The target is a glutaredoxin family protein from Bacillus: MLVVLYSDDNCFYCQKQKEWFDAQNVEFDERDISKEKNLKEVQQLGAIGVPFTVIYKEYETIKISGLNYKKLKKHLGLV

The starting antibody Fv, with its heavy chain (HC) and light chain (LC) each numbered sequentially, is: VH: EVQLVQSGAEVKKPGSSVKVSCKASGYTFTDYYMHWVRQAPGQGLEWIGYIYAGLDVTKYAQKFQGRVTLTSDKSTSTAYMELSSLRSEDTAVYYCARVKFGNFYDIVWGQGTTVTVSS VL: DIQMTQSPSSLSASVGDRVTITCRASEHIYMALSWYQQKPGKVPKLLIYNANKLKEGVPSRFSGSGSGTDFTLTISSLQPEDVATYYCQHVNGLYITFGQGTRLEIK

A model of the two together, with the target as the first chain:
């Protein structure tokens, strides 16, 4: 399972999302959208803003927009 | 100065299709999202979806999936919304709105296009 | 998708009254909520973003509060030009959704 967070350094909710992942001991790959490659990737995934989390599982991909902790807990197997 | 100019009012028969245009000027068309929103008479605002012309990415609200098609023409900086299998409940004012990625407080609206579906 | 429910559907108030309109999200949306004003025949106008941030040029009698699932738009002293329909809006990284609207009239 791979967890990718698309973020921006000047984004308040992106900082909140990273703090939440750290508090839950979730390892994640951070992709800063100030880099053109990452911005194009997240837009190609259909996002219109950040924070935007993608969870890559063996047979499914889960896209979670914003600070949706209920959905994150569900798909990360947290309580 | 940023402007979105929409095509004129349309009267359509049930079962037909309508295609509304939204011509953009004053900015780089491929750098922004074009959202579509409608409003039936006496009703609230309803999000239809968006197109991002820079990557030709579209997303549709669940209610409109299968009936709406969003397209754009980069050479004319024009976005299009086509709605098929029209019904009387599709009678509404249709708006385009320009939005930059992650910036929902700097929105530019088109003037609206009235679509009337009647027999 | 997250649904936004406004209350009341309509109300009448007198000039100078304090007016309160509420919006409830079906899921926790933190502060990702905006308020719009729409007058008849006009395009929607953004009043409040991020739950409580006043858009530049909007009169200070408008304010927003709340977080999570329950949000409030307040007009501290109703003016005649505030006759309009008000909408809450949620925007996340995938889609936009609106409340059904609240029609405000002067009695």
């Amino acid at each position: 399972m791979l967890v990718v967070l698309y973020s921006d350094d000047n984004c308040f909710y992106c900082q909140k999302q990273k703090e939440w992942f750290d508090a839950q001991n979730v390892e994640f790959d951070e992709r800063d959208i100030s880099k053109e490659k990452n911005l194009k990737e997240v837009q190609q995934l259909g996002a219109i803003g950040v924070p935007f989390t993608v969870i890559y599982k063996e047979y499914e991909t889960i896209k979670i927009s914003g600070l949706n902790y209920k959905k994150l807990k569900k798909h990360l197997g947290l309580v | 100065e940023v402007q979105l100019v929409q095509s004129g009012a349309e009267v359509k028969k049930p079962g037909s299709s309508v295609k509304v245009s939204c011509k953009a000027s004053g900015y780089t068309f491929t750098d922004y999202y074009m959202h579509w929103v409608r409003q039936a008479p006496g009703q609230g605002l309803e999000w239809i979806g968006y197109i991002y012309a820079g990557l030709d990415v579209t997303k549709y609200a669940q209610k409109f999936q299968g009936r709406v098609t969003l397209t754009s023409d980069k050479s004319t900086s024009t976005a299009y919304m086509e709605l098929s299998s029209l019904r009387s409940e599709d009678t509404a004012v249709y708006y385009c709105a320009r939005v930059k990625f992650g910036n929902f407080y700097d929105i530019v609206w088109g003037q609206g296009t009235t679509v009337t579906v009647s027999s | 998708d997250i649904q936004m429910t406004q209350s009341p559907s309509s109300l009448s108030a007198s000039v100078g009254d304090r007016v309160t309109i509420t919006c409830r999200a079906s899921e926790h949306i933190y502060m990702a909520l905006s308020w719009y004003q729409q007058k008849p025949g006009k395009v929607p106008k953004l009043l409040i973003y991020n739950a409580n941030k006043l858009k530049e040029g909007v009169p200070s009698r408008f304010s927003g509060s709340g977080s999570g699932t329950d949000f409030t738009l307040t007009i501290s002293s109703l003016q005649p030009e505030d006759v309009a329909t008000y909408y809450c809006q949620h925007v996340n990284g995938l889609y936009i959704t609106f409340g059904q609207g609240t029609r405000l009239e002067i009695k």

All structures and binding effects here are computed, and only experiments could confirm them.

LC Leu94, in CDR-L3, rests against the target's Phe52 and Ser65. Does L94E improve predicted binding?

Yes. Glutamate keeps the Phe52 contact and hydrogen-bonds to Ser65, which probably suits that hydroxyl better than leucine's hydrocarbon does. Elsewhere, LC Val91 meets target Ile48, while LC Tyr30 loses target Tyr69. This design becomes the template, the best so far, on which further mutations are made.

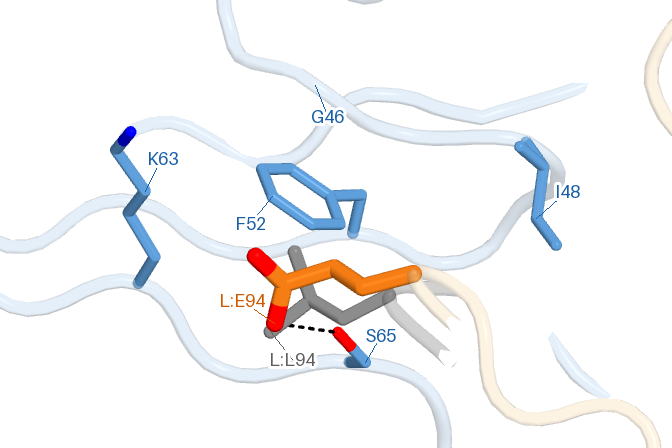
LC L94E is shown with the old side chain in gray, the new one in orange, and target residues including Phe52 and Ser65 in blue. These views use one predicted model apiece and draw its polar contacts as dashes; only those that persist from model to model count as bonds in the text.

HC Val57 in CDR-H2 touches target Gln44, and LC Val91 in CDR-L3 touches target Ile48. If I order HC V57N with LC V91M, should I expect better or worse binding than the template's?

Worse; predicted binding drops. Asn57 trades its Gln44 contact for a hydrogen bond to the target's Gln43 backbone. Met91 still reaches Ile48, but HC Phe104 no longer does, so the longer side chain may disturb the packing there. Neither mutation is kept.

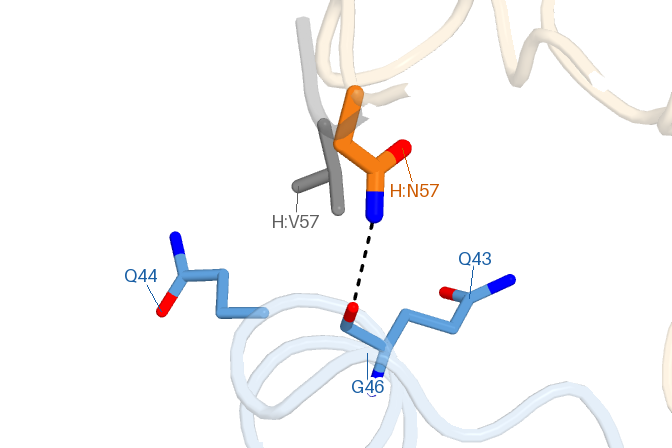
HC V57N is shown beside target Gln43, Gln44 and Gly46.

HC Gly102 in CDR-H3 and LC Gly93 in CDR-L3 both hydrogen-bond to target Ile48, backbone to backbone. Suppose HC G102N and LC G93N were present. Would this be a poorer binder?

No, it is predicted to be a better one. Both asparagines keep the Ile48 bonds, lie against target Gly49 and Val50, and bond to Val50's backbone. LC Asn93 also touches target Ser65 and bonds to the Pro51 backbone, and LC Tyr30 regains target Tyr69. Short amides seem well suited to this loop's exposed backbone, though their separate shares are unknown. Both join the template.

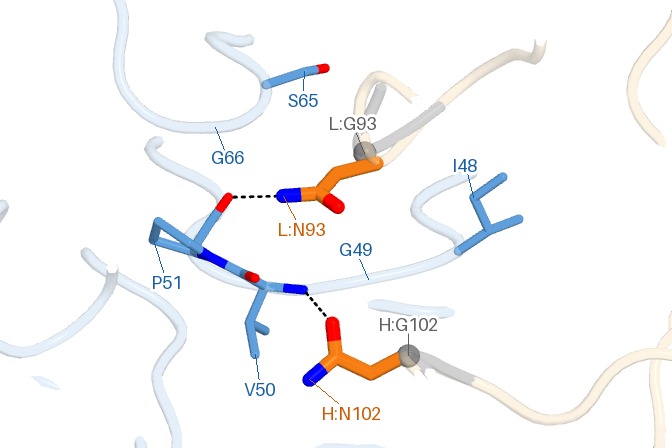
LC G93N and HC G102N appear with target Ile48, Gly49, Val50 and Pro51.

LC Tyr30 in CDR-L1 contacts target Tyr13, Leu67 and Tyr69, while LC Asn93 bonds to the target backbone at Ile48, Val50 and Pro51. Does a design with LC Y30L and N93V retain, exceed or fall short of the template's binding?

It is predicted to fall short. Leu30 misses Tyr69. Val93 keeps the Ile48 bond and adds contact with target Phe52, but has no polar group for Val50 and Pro51. Either loss could explain the result.

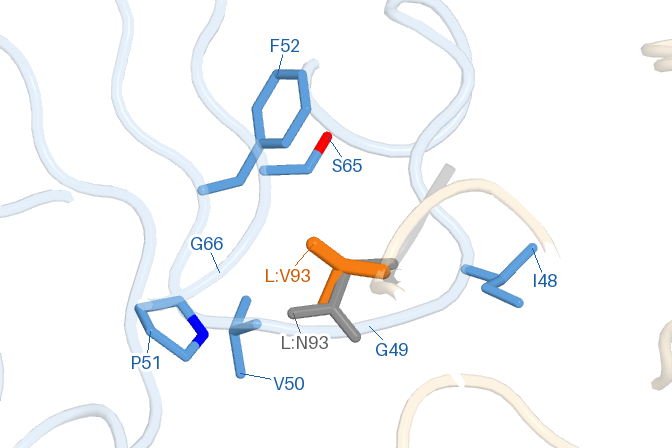
LC N93V is shown among target Ile48 through Phe52, Ser65 and Gly66.

HC Phe101 in CDR-H3 nestles among target Ile33, Leu39, Val42, Gln43 and Ala47 through Val50, and LC Asn93 bonds to that last stretch. Does HC F101R with LC N93Y improve binding?

No, it makes predicted binding far worse, and no reliable bound arrangement emerges. A charge in a largely hydrophobic pocket is a plausible cause, as is a bulky ring where a small amide fits.

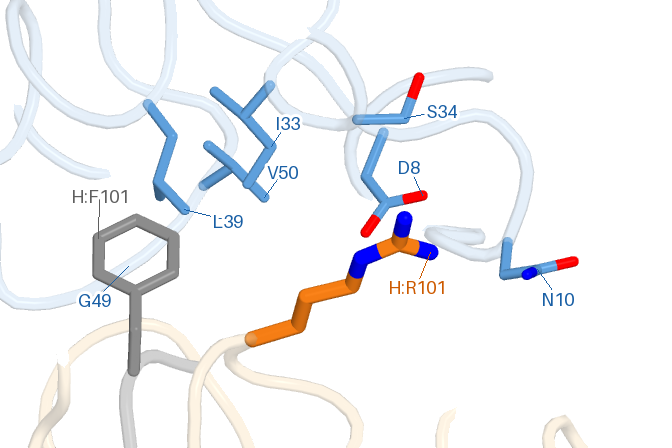
HC F101R is drawn with target residues including Asp8, Ile33, Leu39 and Val50.

HC Tyr50 in CDR-H2 bonds to the target's Gly46 backbone and leans on its Ile48, while HC Phe101 fills the pocket. Would HC Y50S with F101H bind better or worse than the template?

Much worse, by prediction, and the binder's placement is too uncertain to read contacts from. Serine probably lacks tyrosine's reach, and histidine is smaller and more polar than phenylalanine. The blame cannot be divided between them.

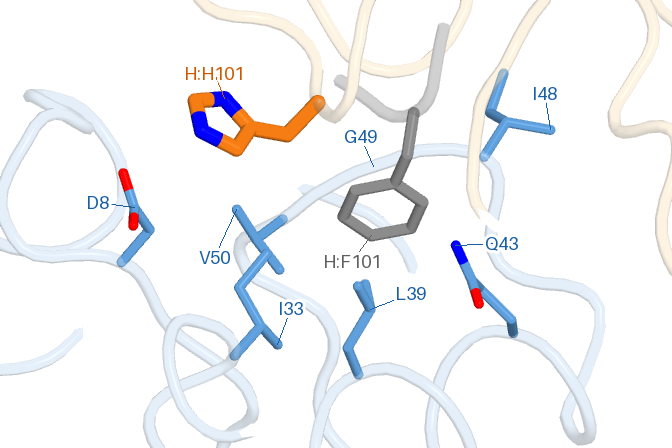
HC F101H appears with target residues including Ile33, Leu39, Gln43 and Ile48.

HC Tyr33 in CDR-H1 touches target Gln43 and Ile48 and hydrogen-bonds to Gln43 and the Ala47 backbone. LC Tyr30 covers target Tyr13, Leu67 and Tyr69. With HC Y33I and LC Y30G, would the binder become poorer?

Yes, it is expected to be far poorer, and the complex cannot be modelled with confidence. Isoleucine has no hydroxyl and glycine no side chain, so separate parts of the interface probably weaken together.

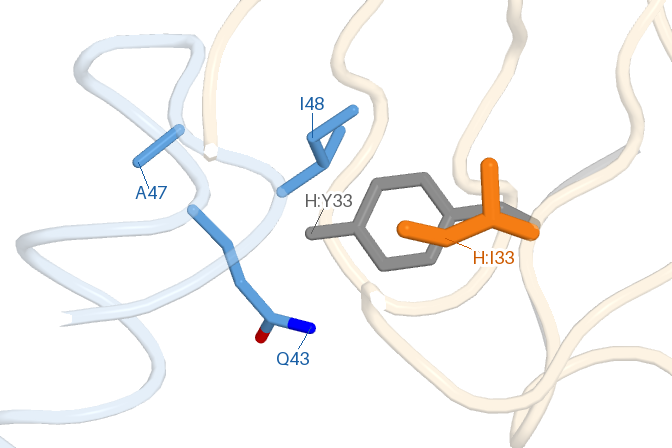
HC Y33I is laid onto the template's pose beside target Gln43, Ala47 and Ile48.

HC Leu55 in CDR-H2 lies along Lys40 and Gln43 of a target helix, and LC Tyr30 spans target Tyr13, Leu67 and Tyr69. Does HC L55N with LC Y30D match, exceed or fall short of the template?

Its computed binding falls short. Asn55 only grazes target Gln43 and Gln44, and Asp30 keeps just Leu67. HC Tyr33 also loses its Gln43 bond. Small polar groups appear to be poor replacements for nonpolar surface at one or both sites.

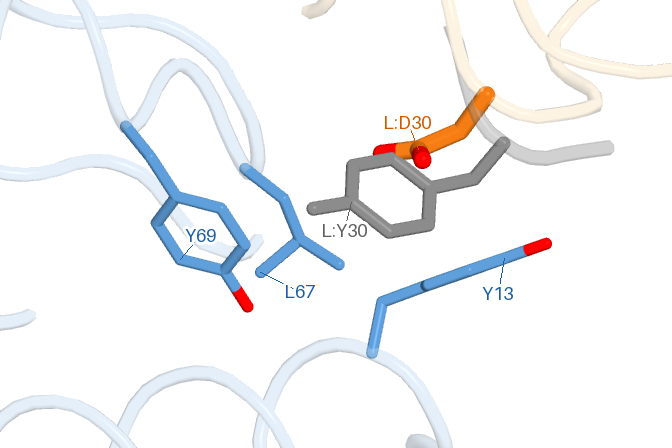
LC Y30D is shown with target Tyr13, Leu67 and Tyr69.

LC Asn93 bonds to the target's Ile48, Val50 and Pro51, and LC Glu94 touches its Phe52 and bonds to its Ser65. Does restoring the starting residues, through LC N93G and E94L, improve binding?

No, predicted binding gets worse. The Ile48 bond and Phe52 contact survive, but these positions no longer bond to Val50, Pro51 or Ser65. Since HC Asn102 is still present, the polar LC pair seems to contribute in its own right, and it stays in the template.

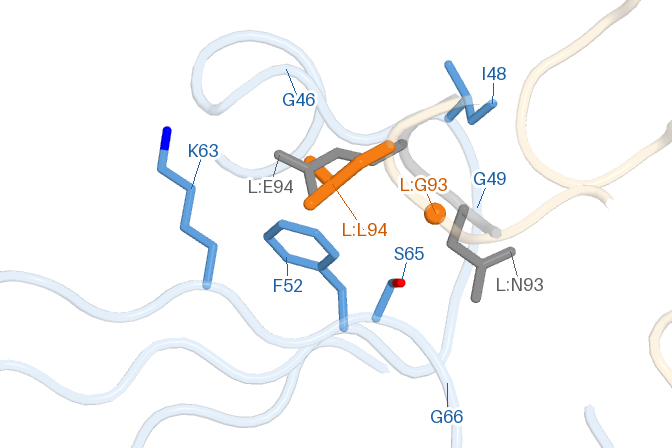
LC N93G and E94L appear with target residues including Ile48, Phe52 and Ser65.

HC Val57 touches target Gln44, and LC Asn92 in CDR-L3 now hydrogen-bonds to target Ser65. I'm considering HC V57N with LC N92Y. Does it bind better or worse than the template?

Worse; modelled binding drops sharply, and the binder shifts on the target. Tyr92 reaches target Tyr13 and the Leu67 backbone, while Asn57 finds no lasting partner. HC Asp31 gains a salt bridge to target Lys40 but approaches the like-charged Glu36. HC Tyr33 and Tyr50 lose their bonds to target Gln43 and Gly46, respectively, so the shift apparently costs more than it gains.

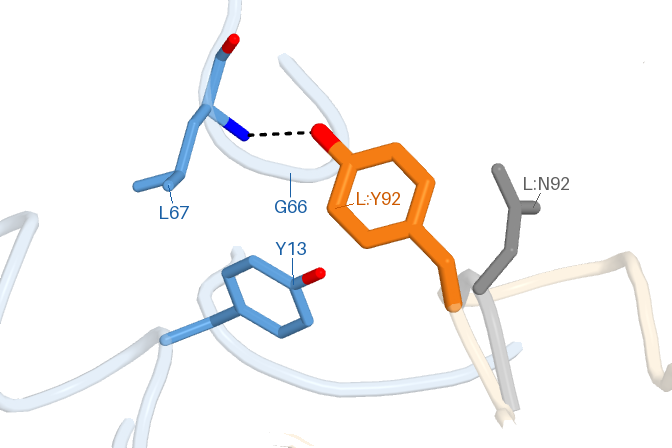
LC N92Y is shown near target Tyr13, Gly66 and Leu67, with the template laid onto the new pose.

LC Ile96 in CDR-L3 only brushes target Ile48, and HC Val57 sits against target Gln44. Suppose HC V57H and LC I96Y were present. Would binding suffer?

Yes, severely in the prediction, which gives no dependable placement. The modest original contacts do not explain so large a drop, though either ring might be too bulky for its space.

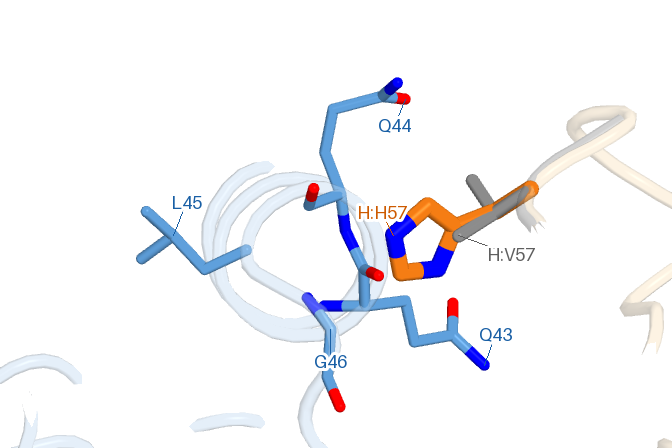
HC V57H is overlaid on the template's pose beside target Gln43 through Gly46.

HC Leu55 contacts target Lys40 and Gln43, and HC Asn102 bonds to the target's Ile48 and Val50. Does HC L55S with N102Q retain, exceed or fall short of the template's binding?

It falls short in the prediction. Gln102 reproduces asparagine's contacts, whereas Ser55 merely skims target Gln44, and LC Tyr30 loses target Tyr69. Lost packing against the helix is the likelier cause, although the longer amide may carry its own cost.

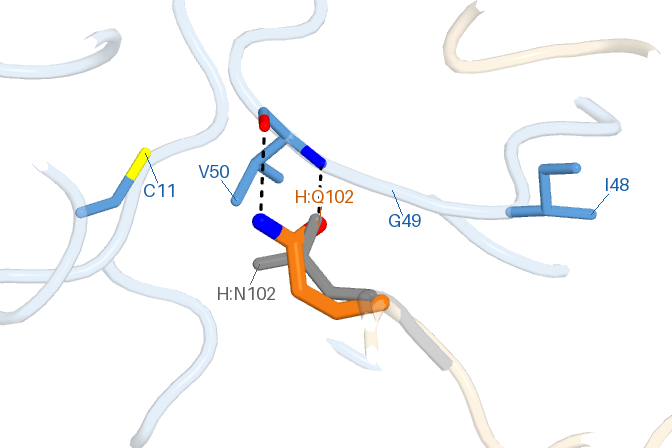
HC N102Q is drawn with target Cys11, Ile48, Gly49 and Val50.

HC Phe101 occupies the pocket lined by target Ile33, Leu39 and Val42, and LC Val91 touches target Ile48. Does HC F101L with LC V91D improve binding?

No, computed binding is far worse, with no trustworthy structure of the complex. Leucine is hydrophobic but may underfill the pocket, and aspartate would put a charge beside the nonpolar Ile48. Either could be responsible.

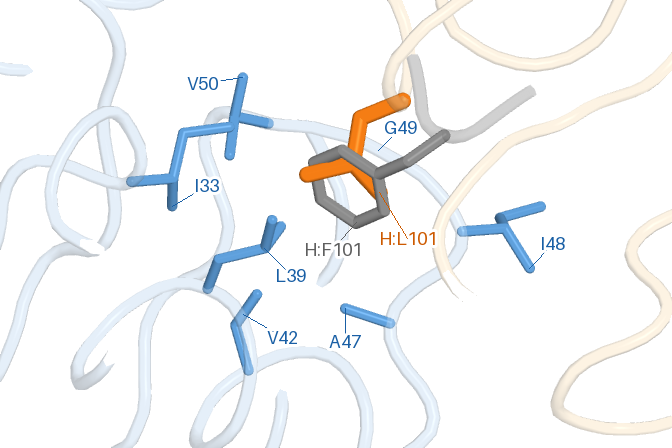
HC F101L appears among target Ile33, Leu39, Val42 and Ala47 through Val50.

HC Asn102 and LC Asn93 both hydrogen-bond to the target backbone at Ile48 and Val50. Should I expect better or worse binding from HC N102R with LC N93Q?

Far worse, according to the prediction. Yet Arg102 forms a salt bridge with target Asp8 and bonds to the Asn10 backbone, giving up its Val50 bond, while Gln93 exchanges target Pro51 for Gly66. LC Tyr30 loses target Tyr69, and LC Val91 loses Ile48. These contacts hardly explain the size of the drop; longer, flexible side chains may be costly to bury here.

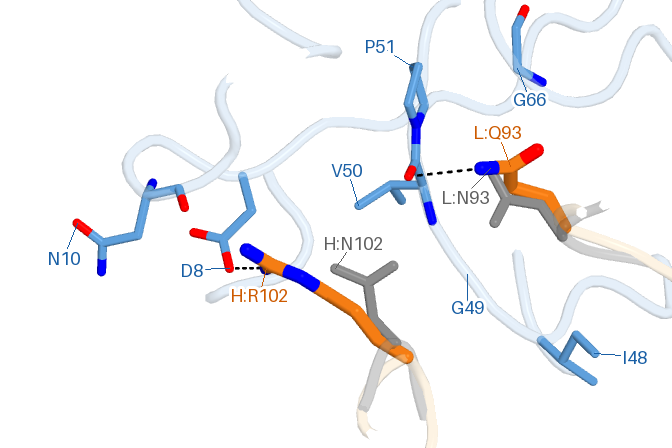
LC N93Q and HC N102R are shown with target residues including Asp8, Asn10, Val50 and Gly66.

HC Tyr33 links target Gln43, Ala47 and Ile48. Suppose HC Y33R were the only mutation. Would the binder become poorer?

Yes, it is predicted to be much poorer. Arginine bonds to the Ile48 backbone instead, and the binder moves. Contacts appear at target Asp8, Asn10 and Phe12, but HC Tyr50 lets go of target Gly46 and Ile48, and HC Leu55 of target Lys40. Tyr33 probably helps hold its neighbours in register.

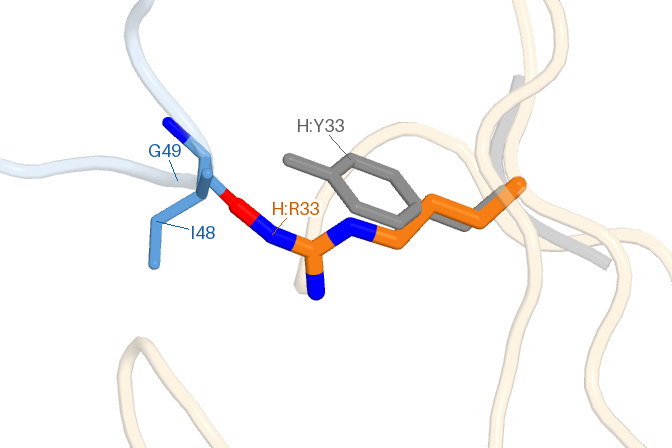
HC Y33R appears beside target Ile48 and Gly49, with the template laid onto the new pose.

HC Val99 in CDR-H3 has no consistent contact with the target, while LC Tyr30 meets target Tyr13, Leu67 and Tyr69. Does HC V99I with LC Y30F retain, exceed or fall short of the template's binding?

It is predicted to exceed it, and both mutations join the template. Phe30 touches the same residues, and Ile99 still has no steady partner on the target, so contacts do not explain the gain. The patch may prefer a ring without a hydroxyl, or isoleucine may support CDR-H3 from within.

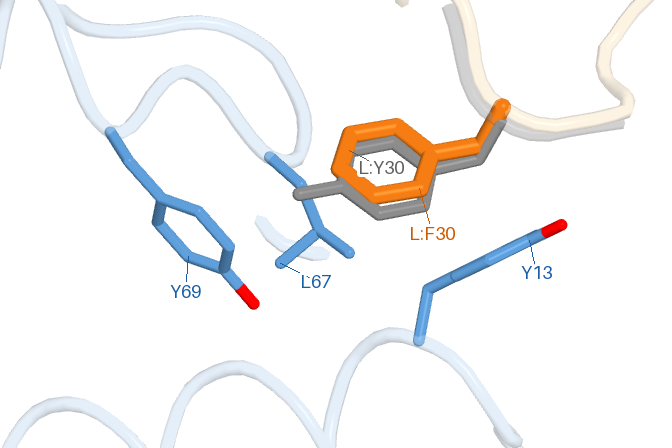
LC Y30F is drawn with target Tyr13, Leu67 and Tyr69.

HC Tyr33 still bonds to target Gln43 and Ala47 and rests on target Ile48. Does HC Y33L improve binding?

No, it makes modelled binding far worse. Leucine keeps only the Ile48 contact. Hydrophobicity alone seems insufficient here, where tyrosine supplies both a flat ring and a hydrogen-bonding tip.

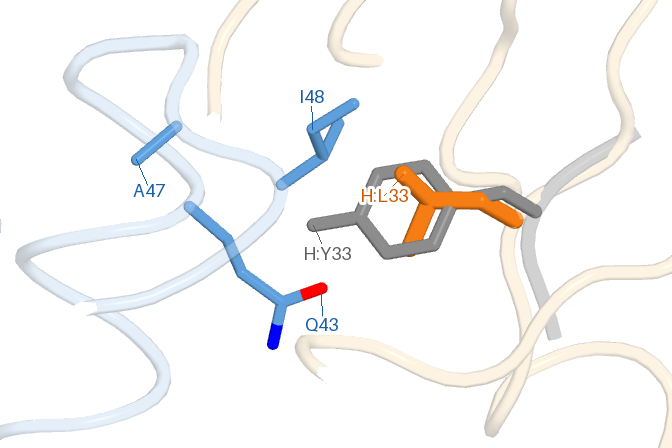
HC Y33L is shown beside target Gln43, Ala47 and Ile48.

HC Leu55 lies against target Lys40 and Gln43. If I order HC L55A, should it bind better or worse than the template?

Worse; predicted binding drops. Alanine touches target Gln44 instead, and the hydrogen bond to Gln43 passes from HC Tyr33 to HC Tyr52. This lone mutation suggests that leucine's nonpolar reach along the helix matters, consistent with the asparagine and serine designs.

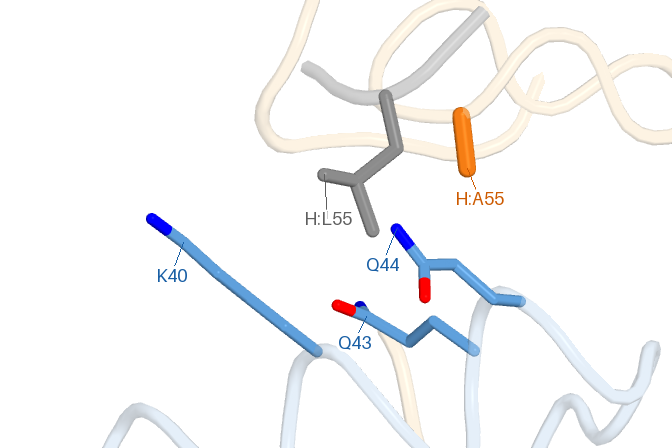
HC L55A appears with target Lys40, Gln43 and Gln44.

Which design comes out best overall?

It is the one carrying HC V99I and G102N with LC Y30F, G93N and L94E. It has a confidently modelled interface and is predicted to bind far better than the start: VH: EVQLVQSGAEVKKPGSSVKVSCKASGYTFTDYYMHWVRQAPGQGLEWIGYIYAGLDVTKYAQKFQGRVTLTSDKSTSTAYMELSSLRSEDTAVYYCARIKFNNFYDIVWGQGTTVTVSS VL: DIQMTQSPSSLSASVGDRVTITCRASEHIFMALSWYQQKPGKVPKLLIYNANKLKEGVPSRFSGSGSGTDFTLTISSLQPEDVATYYCQHVNNEYITFGQGTRLEIK

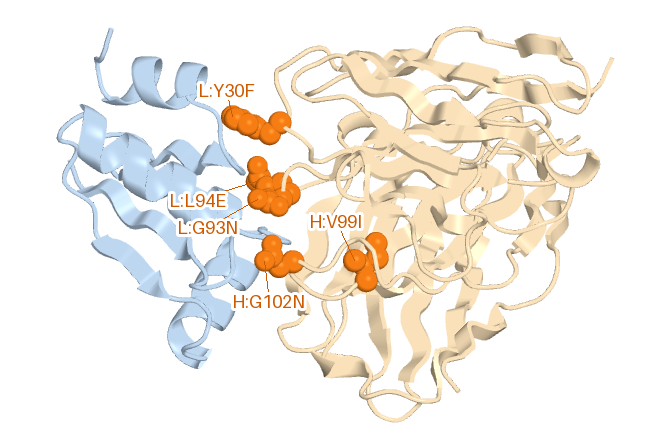
The whole final complex shows the target in pale blue, the binder in pale orange, and side chains that differ from the start as orange spheres.

What does this target want from a binder?

The predictions favor a close grip on the target loop from Gly46 to Pro51. HC Tyr33, Tyr50 and Phe104 and LC Val91 surround its Ile48, while HC Phe101 fills the adjoining hydrophobic pocket. Asparagines at HC 102 and LC 93 bond to the loop's backbone, and glutamate at LC 94 bonds to target Ser65. Farther out, the favored residues are leucine at HC 55 and valine at HC 57 along the helix, and an aromatic ring at LC 30, best as phenylalanine accompanied by HC Ile99.

The evidence is most direct for HC Tyr33, HC Leu55 and LC Glu94, whose positions are changed alone; the rest comes from paired mutations or modelled contacts. The predictions argue against replacing Tyr33 or shortening Leu55 and, less directly, against charges at HC 101 or LC 91, longer replacements for the asparagines, and bulky rings at HC 57, LC 92 or LC 96. Even a new salt bridge does not rescue designs that loosen the hold on the central loop.